Redesigning a minibinder against a MazG-like protein

The binder covers one face of a target helix, which runs from a hydrophobic patch to a cluster of charged residues, along with a loop near the target's C-terminus. The target is an NTP pyrophosphohydrolase MazG-like domain-containing protein from Archaeoglobi.

Target sequence: MELKDFQKIFREKYYETDSRSGPLFLLAVLFEEVGELAEAVRKNQNVEEELADVLFMVISIANLYDVDLERKLIEKYVRGDPSPRWDLPDL

The starting design is a 68-residue minibinder that meets this surface with two helices: SPSLAALAFALKQIGEFKSLMIKVYNELSKEENPILRIGGQQAVAKGYAKVSLLEEDVQKMYEEKKNQ

A model of the two together, with the target as the first chain:
């Protein structure tokens, strides 16, 4: 199953409801899921479930903006390299 | 284990993220639909609280590393 297939499935199931809620509300829900992921990482528990929830919210927001996630990821991270633009310390 | 510099960087990033959450919380106060306004603000607050607990753990790691 490709990323485009997930976008299609979630659009079919959730787009009408998500459109009524609006992007700011979906962003608020995404922040809650990031908090759950932070807790999962802290406790070393349920990380896979919370990662799925975060990705689900990202896909749902992408559908509101009619974004092709796979194309953007390929452009930015597979064919491009944003690493030089990040100010990262030595690890 | 992470370096002191990596821990400081993580703390800076967490702080910036929490500031963005506050901005979204404040933008939601302008939402006319009370279900969306209150529900959204509560969702942000829940995420903020749990990210704050992560930040507390990273701060403890930083202080422990600093004292080595």

All structures and outcomes here come from a computational model, so they are plausible predictions that no experiment has checked. Each step makes replacements in the parent, the best binder so far. Target residues are always labelled as such.

What do Q13R and E27K, both in helix 1, do to the starting design?

Prediction: The variant outperforms the start in silico and becomes the parent. Q13 has no steady partner, whereas R13 grazes target D87, and K27 rests against target L24 as E27 does. Both replacements add positive charge, which may suit this acidic target, but their effects cannot be separated.

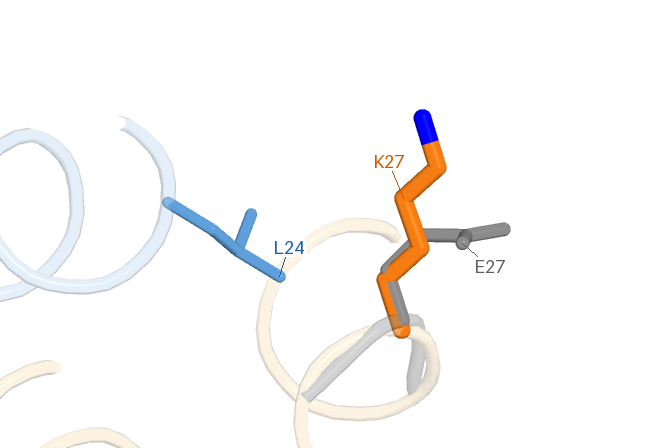
E27K beside target L24, with the old side chain in gray, the new one in orange and the target's residues in blue. Throughout, dashed lines are the polar contacts of just the one model drawn; some don't hold up in repeat predictions, and the text doesn't count them.

What if both helices gain an aromatic ring, through L28F and L36F?

Prediction: This pair underperforms by a wide margin in silico and is dropped. In the parent, L28 lies against target L24, and L36 against target S21 and F25. The variant cannot be placed reliably, perhaps because two rigid rings crowd this patch.

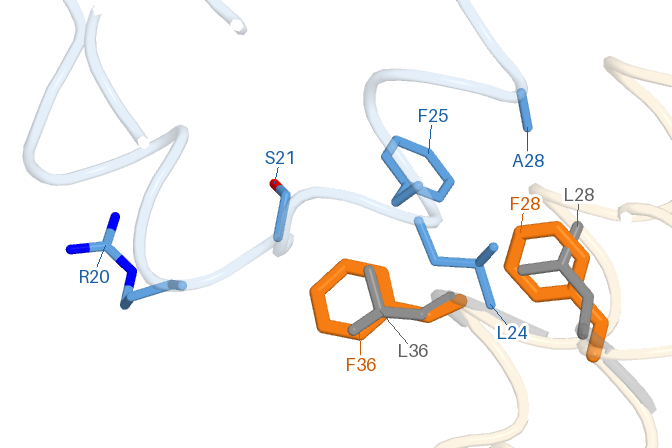
L28F and L36F near target S21, L24 and F25.

How does helix 2 respond to V44T and L54K?

Prediction: The design badly underperforms in silico, so the parent stays. V44 normally covers target A28, while L54 meets target A38 and R42. The new contacts are uncertain, but a hydroxyl at a nonpolar contact and a positive charge beside an arginine are both plausible costs.

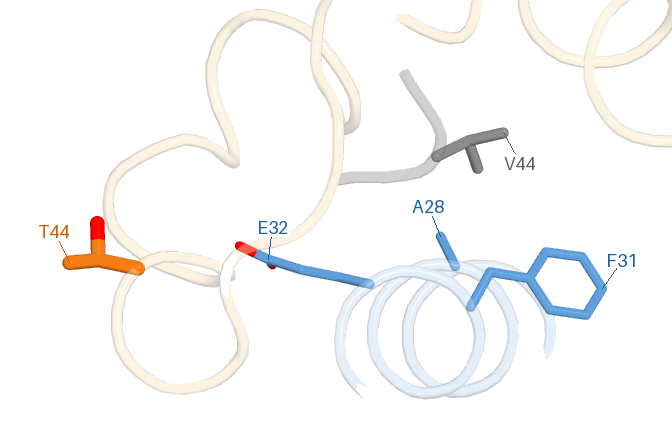
V44T overlaid on the parent's pose, with target A28, F31 and E32.

What comes of pairing F9I in helix 1 with L36Q in helix 2?

Prediction: In silico, the pair underperforms and is not kept. F9 contacts target L88 and P89, but I9 retains only the leucine. Q36 keeps the contacts with target S21 and F25 and adds hydrogen bonds to the backbone of target R20 and S21. These bonds may not repay the reduced loop coverage or the cost of taking an amide out of water.

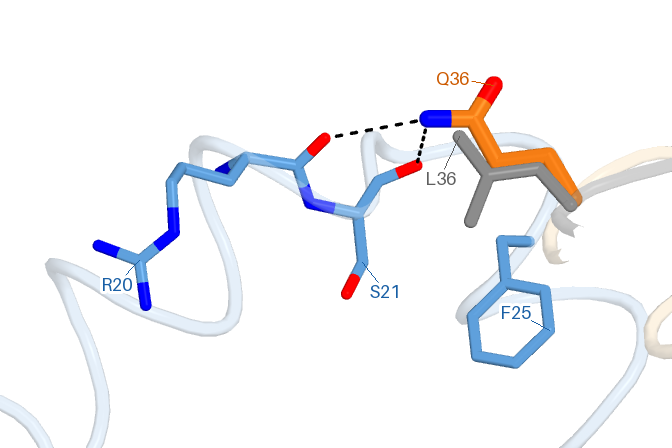
L36Q with target R20, S21 and F25.

How do the larger side chains of L28Y and V44L fare?

Prediction: They underperform heavily in silico and are discarded. The parent's contacts, L28 with target L24 and V44 with target A28, give way to an uncertain arrangement. Extra bulk may prevent the helices from sitting close to the target.

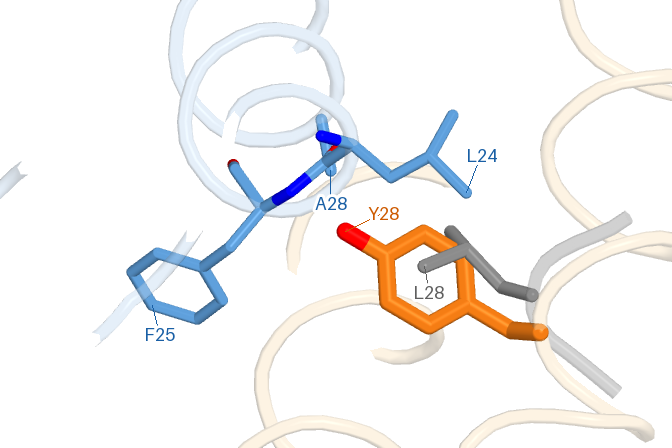
L28Y near target L24, F25 and A28.

What happens with M21I in helix 1 and K46R in helix 2?

Prediction: The variant underperforms in silico, leaving the parent in place. M21 lies against target F31, and K46 forms a salt bridge with target E32, but neither new residue can be located with confidence. Arginine preserves the charge, so its shape or the branching of isoleucine may be responsible.

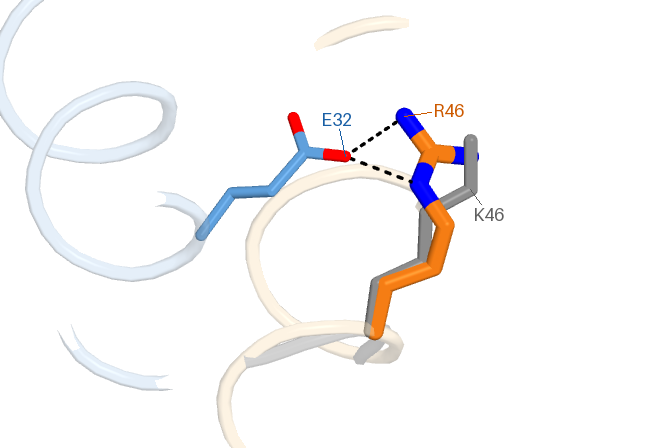
K46R beside target E32.

And if L28F is combined with L53V in helix 2?

Prediction: This combination underperforms in silico and is set aside. F28 reaches target F25 and A28 as well as L24. V53 still touches target R42 but lacks the hydrogen bond that the L53 backbone makes to it. The ring at 28 can evidently be accommodated, though its wider contact brings no net gain in this pairing.

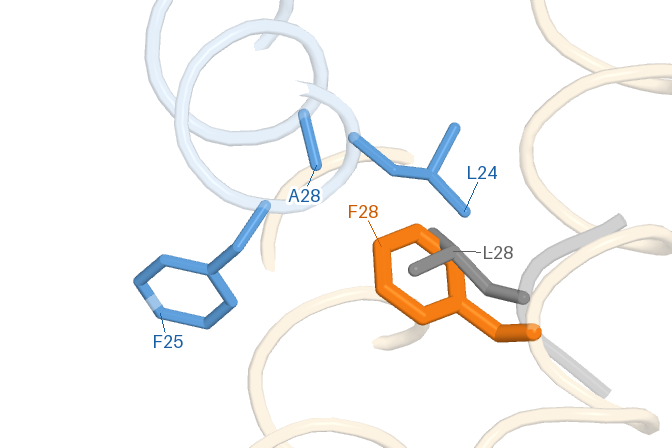
L28F with target L24, F25 and A28.

What follows from A5L in helix 1 and G40W in helix 2?

Prediction: The result greatly underperforms the parent in silico and is dropped. A5 only brushes target P89 and D90, as G40 does target F25 and A28, and the variant has no dependable placement. Glycine may allow a close approach that leaves no room for tryptophan.

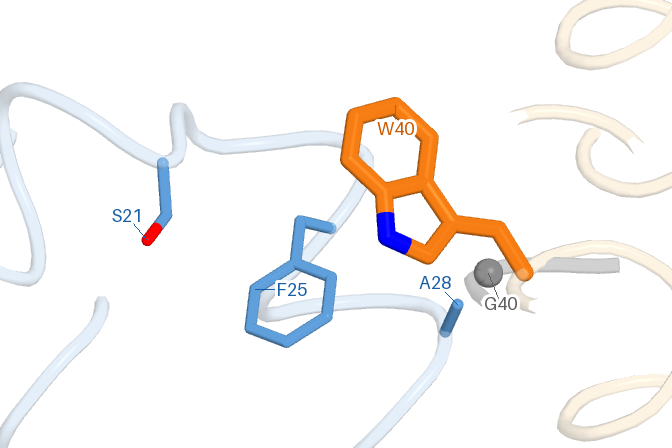
G40W near target S21, F25 and A28.

What about G40Y and A43L, roughly a turn apart in helix 2?

Prediction: Together they underperform severely in silico, and neither is kept. In the parent, G40 skims target F25 and A28, and A43 sits against target A28 and E32. The model cannot settle the variant's position, which again suggests that this stretch needs small side chains.

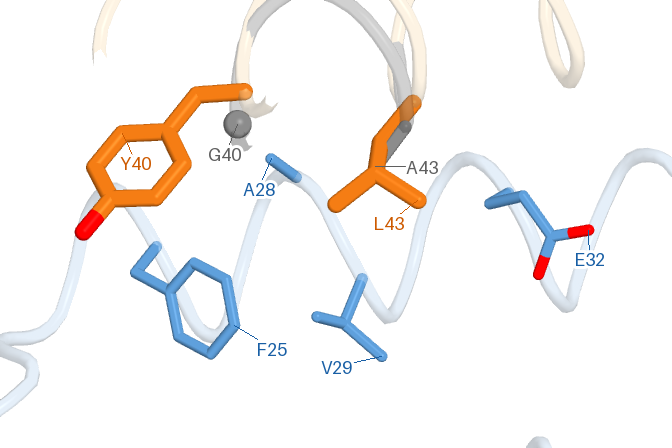
G40Y and A43L with target F25, A28, V29 and E32.

How do F9W and K27R affect helix 1?

Prediction: The variant roughly matches the parent in silico, and the parent is retained. W9 covers target L88 and P89 just as F9 does, while R27 touches target L24 more lightly than K27. Either aromatic residue seems acceptable against the loop.

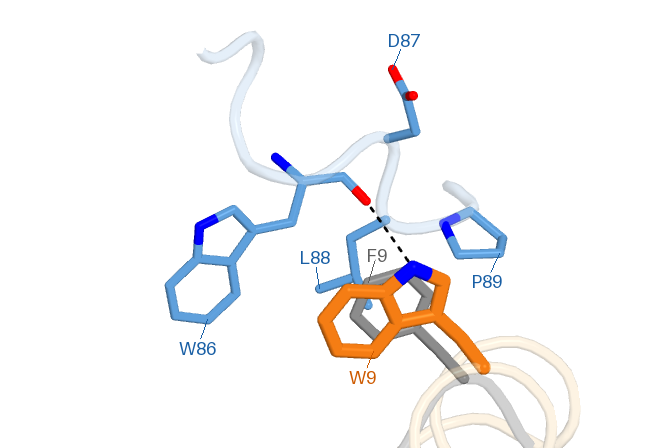
F9W beside target W86, D87, L88 and P89.

What is the effect of M21W and K50Y, one in each helix?

Prediction: The design underperforms in silico and is not carried forward. W21 adds target V34 to the existing contact with target F31. Y50 still lies along target G35, E36 and E39 but loses the lysine's salt bridges to both glutamates, and the L53 backbone hydrogen bond to target R42 also disappears. The lost polar interactions probably outweigh the added packing.

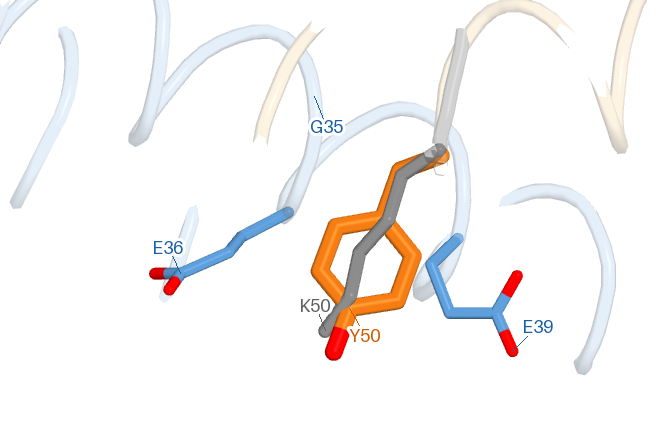
K50Y with target G35, E36 and E39.

Where do A43S and V51I, both in helix 2, take the design?

Prediction: It outperforms the parent by a wide margin in silico and becomes the new parent. S43 keeps alanine's contacts with target A28 and E32 and adds a hydrogen bond to that glutamate. I51 settles against target G35, whereas V51 only grazes target G35 and A38. K50 stops packing against target E36, though their salt bridge remains. Both modest additions plausibly improve the fit without crowding it.

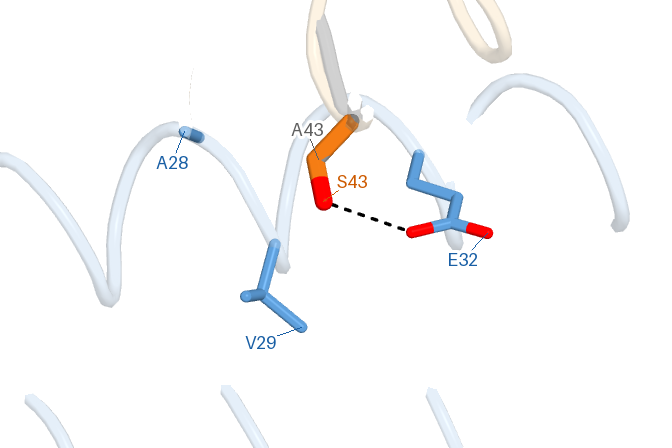
A43S near target A28, V29 and E32.

What do L28I and K30N do in helix 1?

Prediction: The design performs about level with the parent in silico, and neither replacement is adopted. I28 preserves the contact with target L24, and position 30 has no steady partner as either lysine or asparagine.

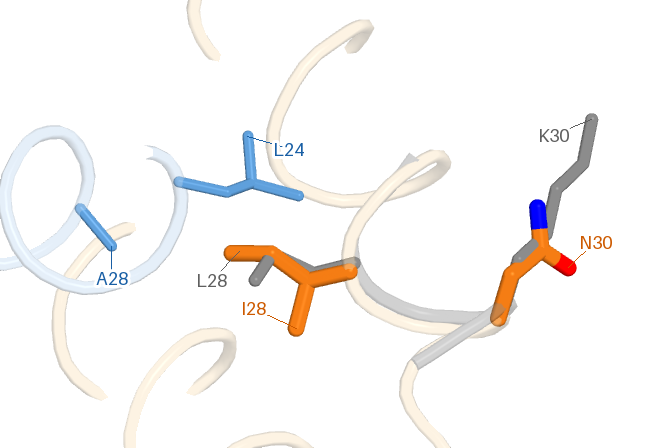
L28I and K30N with target L24 and A28.

How does L28V fare alongside L36Q?

Prediction: In silico it underperforms sharply, so the parent stands. V28 still meets target L24, and Q36 again adds backbone hydrogen bonds with target R20 and S21 to its packing contacts. Elsewhere, binder L20 loses contact with target F31. Both designs containing Q36 fall behind, suggesting a preference for leucine, although neither tests it alone.

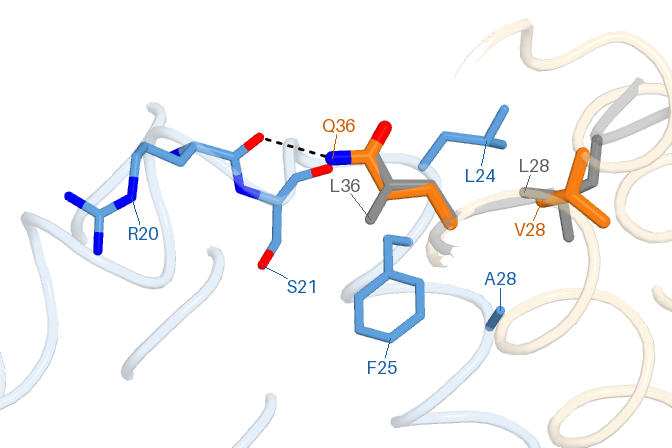
L28V and L36Q near target R20, S21, L24 and F25.

What if A6Y in helix 1 accompanies the reversal S43A?

Prediction: The variant underperforms in silico, and S43 stays. Position 6 remains peripheral, brushing target L88 and L91 instead of P89 and L91. A43 keeps the packing against target A28 and E32 but loses the hydrogen bond. This supports a role for the serine hydroxyl, though Y6 may also contribute.

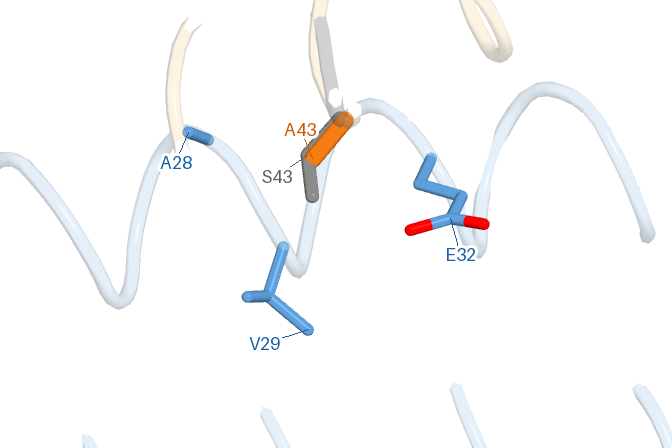
S43A with target A28, V29 and E32.

How do the hydrophobic replacements V24I in helix 1 and L36M in helix 2 compare with the parent?

Prediction: They underperform in silico and are left behind. I24 reaches target L27 in addition to F31, and M36 retains target S21 and F25, while binder F9 loses its contact with target D87. These small shifts do not clearly explain the result.

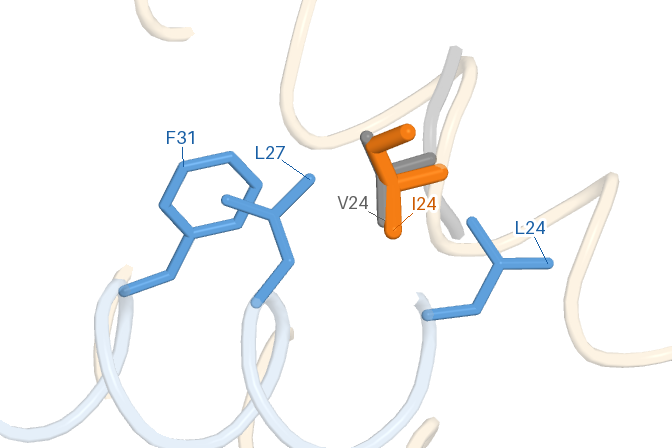
V24I beside target L24, L27 and F31.

What happens when helix 1 takes A5V and F17Y?

Prediction: The design underperforms markedly in silico and is discarded. In the parent, A5 skims target P89 and D90, while F17 presses against target F31 and V34. The variant's contacts are unreliable, but a tyrosine hydroxyl may be poorly tolerated in that nonpolar patch.

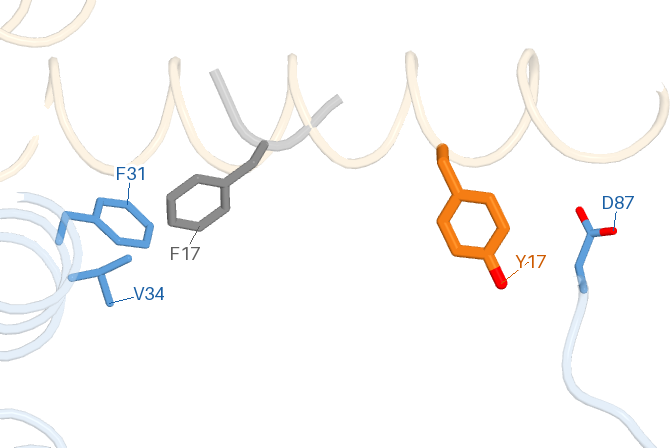
F17Y overlaid on the parent's pose, with target F31, V34 and D87.

What results from L20V in helix 1 and L54R in helix 2?

Prediction: This pair underperforms by a large margin in silico, and the parent remains. L20 normally contacts target F31, and L54 contacts target A38 and R42; no trustworthy arrangement emerges for the variant. Valine may be too short, and arginine, like lysine earlier, may be repelled by target R42.

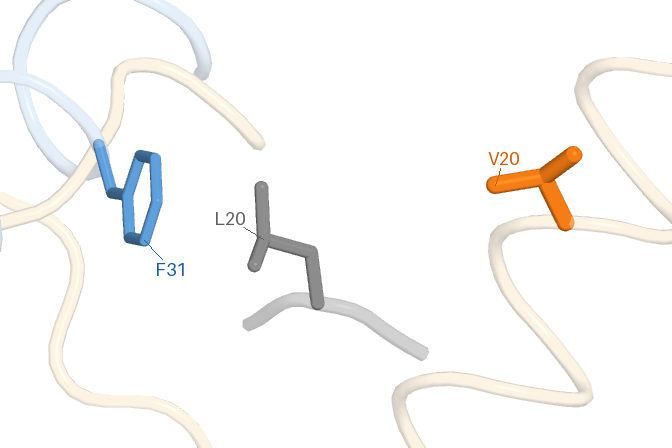
L20V overlaid on the parent's pose, with target F31.

The best design carries Q13R, E27K, A43S and V51I. It far outperforms the start in silico and has a confidently predicted interface.

Final sequence: SPSLAALAFALKRIGEFKSLMIKVYNKLSKEENPILRIGGQQSVAKGYAKISLLEEDVQKMYEEKKNQ

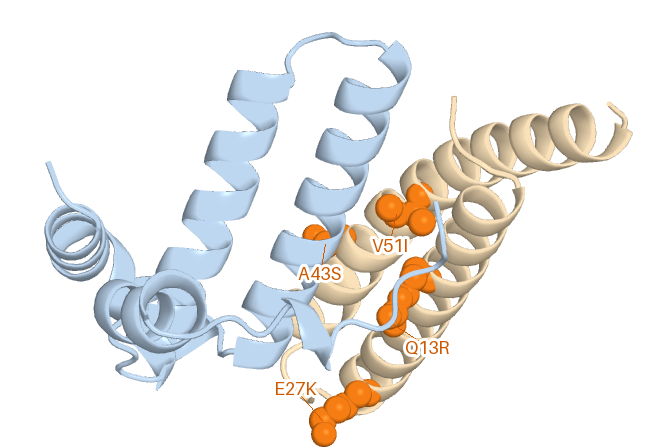
The final complex, with the target in pale blue, the binder in pale orange and the side chains that differ from the start as orange spheres.

What does this target want from a binder?

The predictions favor nonpolar side chains over the hydrophobic patch: F17, L20, M21 and V24 around target F31, leucine or isoleucine at 28 against target L24, and L36 against target F25. An aromatic residue at 9 covers the target's loop. Along helix 2, they favor compact residues at 40, 43 and 44, with serine at 43 bonding to target E32, followed by hydrophobic I51 and L54. Complementary charges complete the interface: K46 with target E32, K50 with target E36 and E39, and D57 with target R42.

The predictions disfavor designs with bulk at 40, 43 or 44, glutamine at 36, tyrosine at 17 or 50, or a positive charge at 54. Because the replacements all come in pairs, each preference for a single position remains an inference.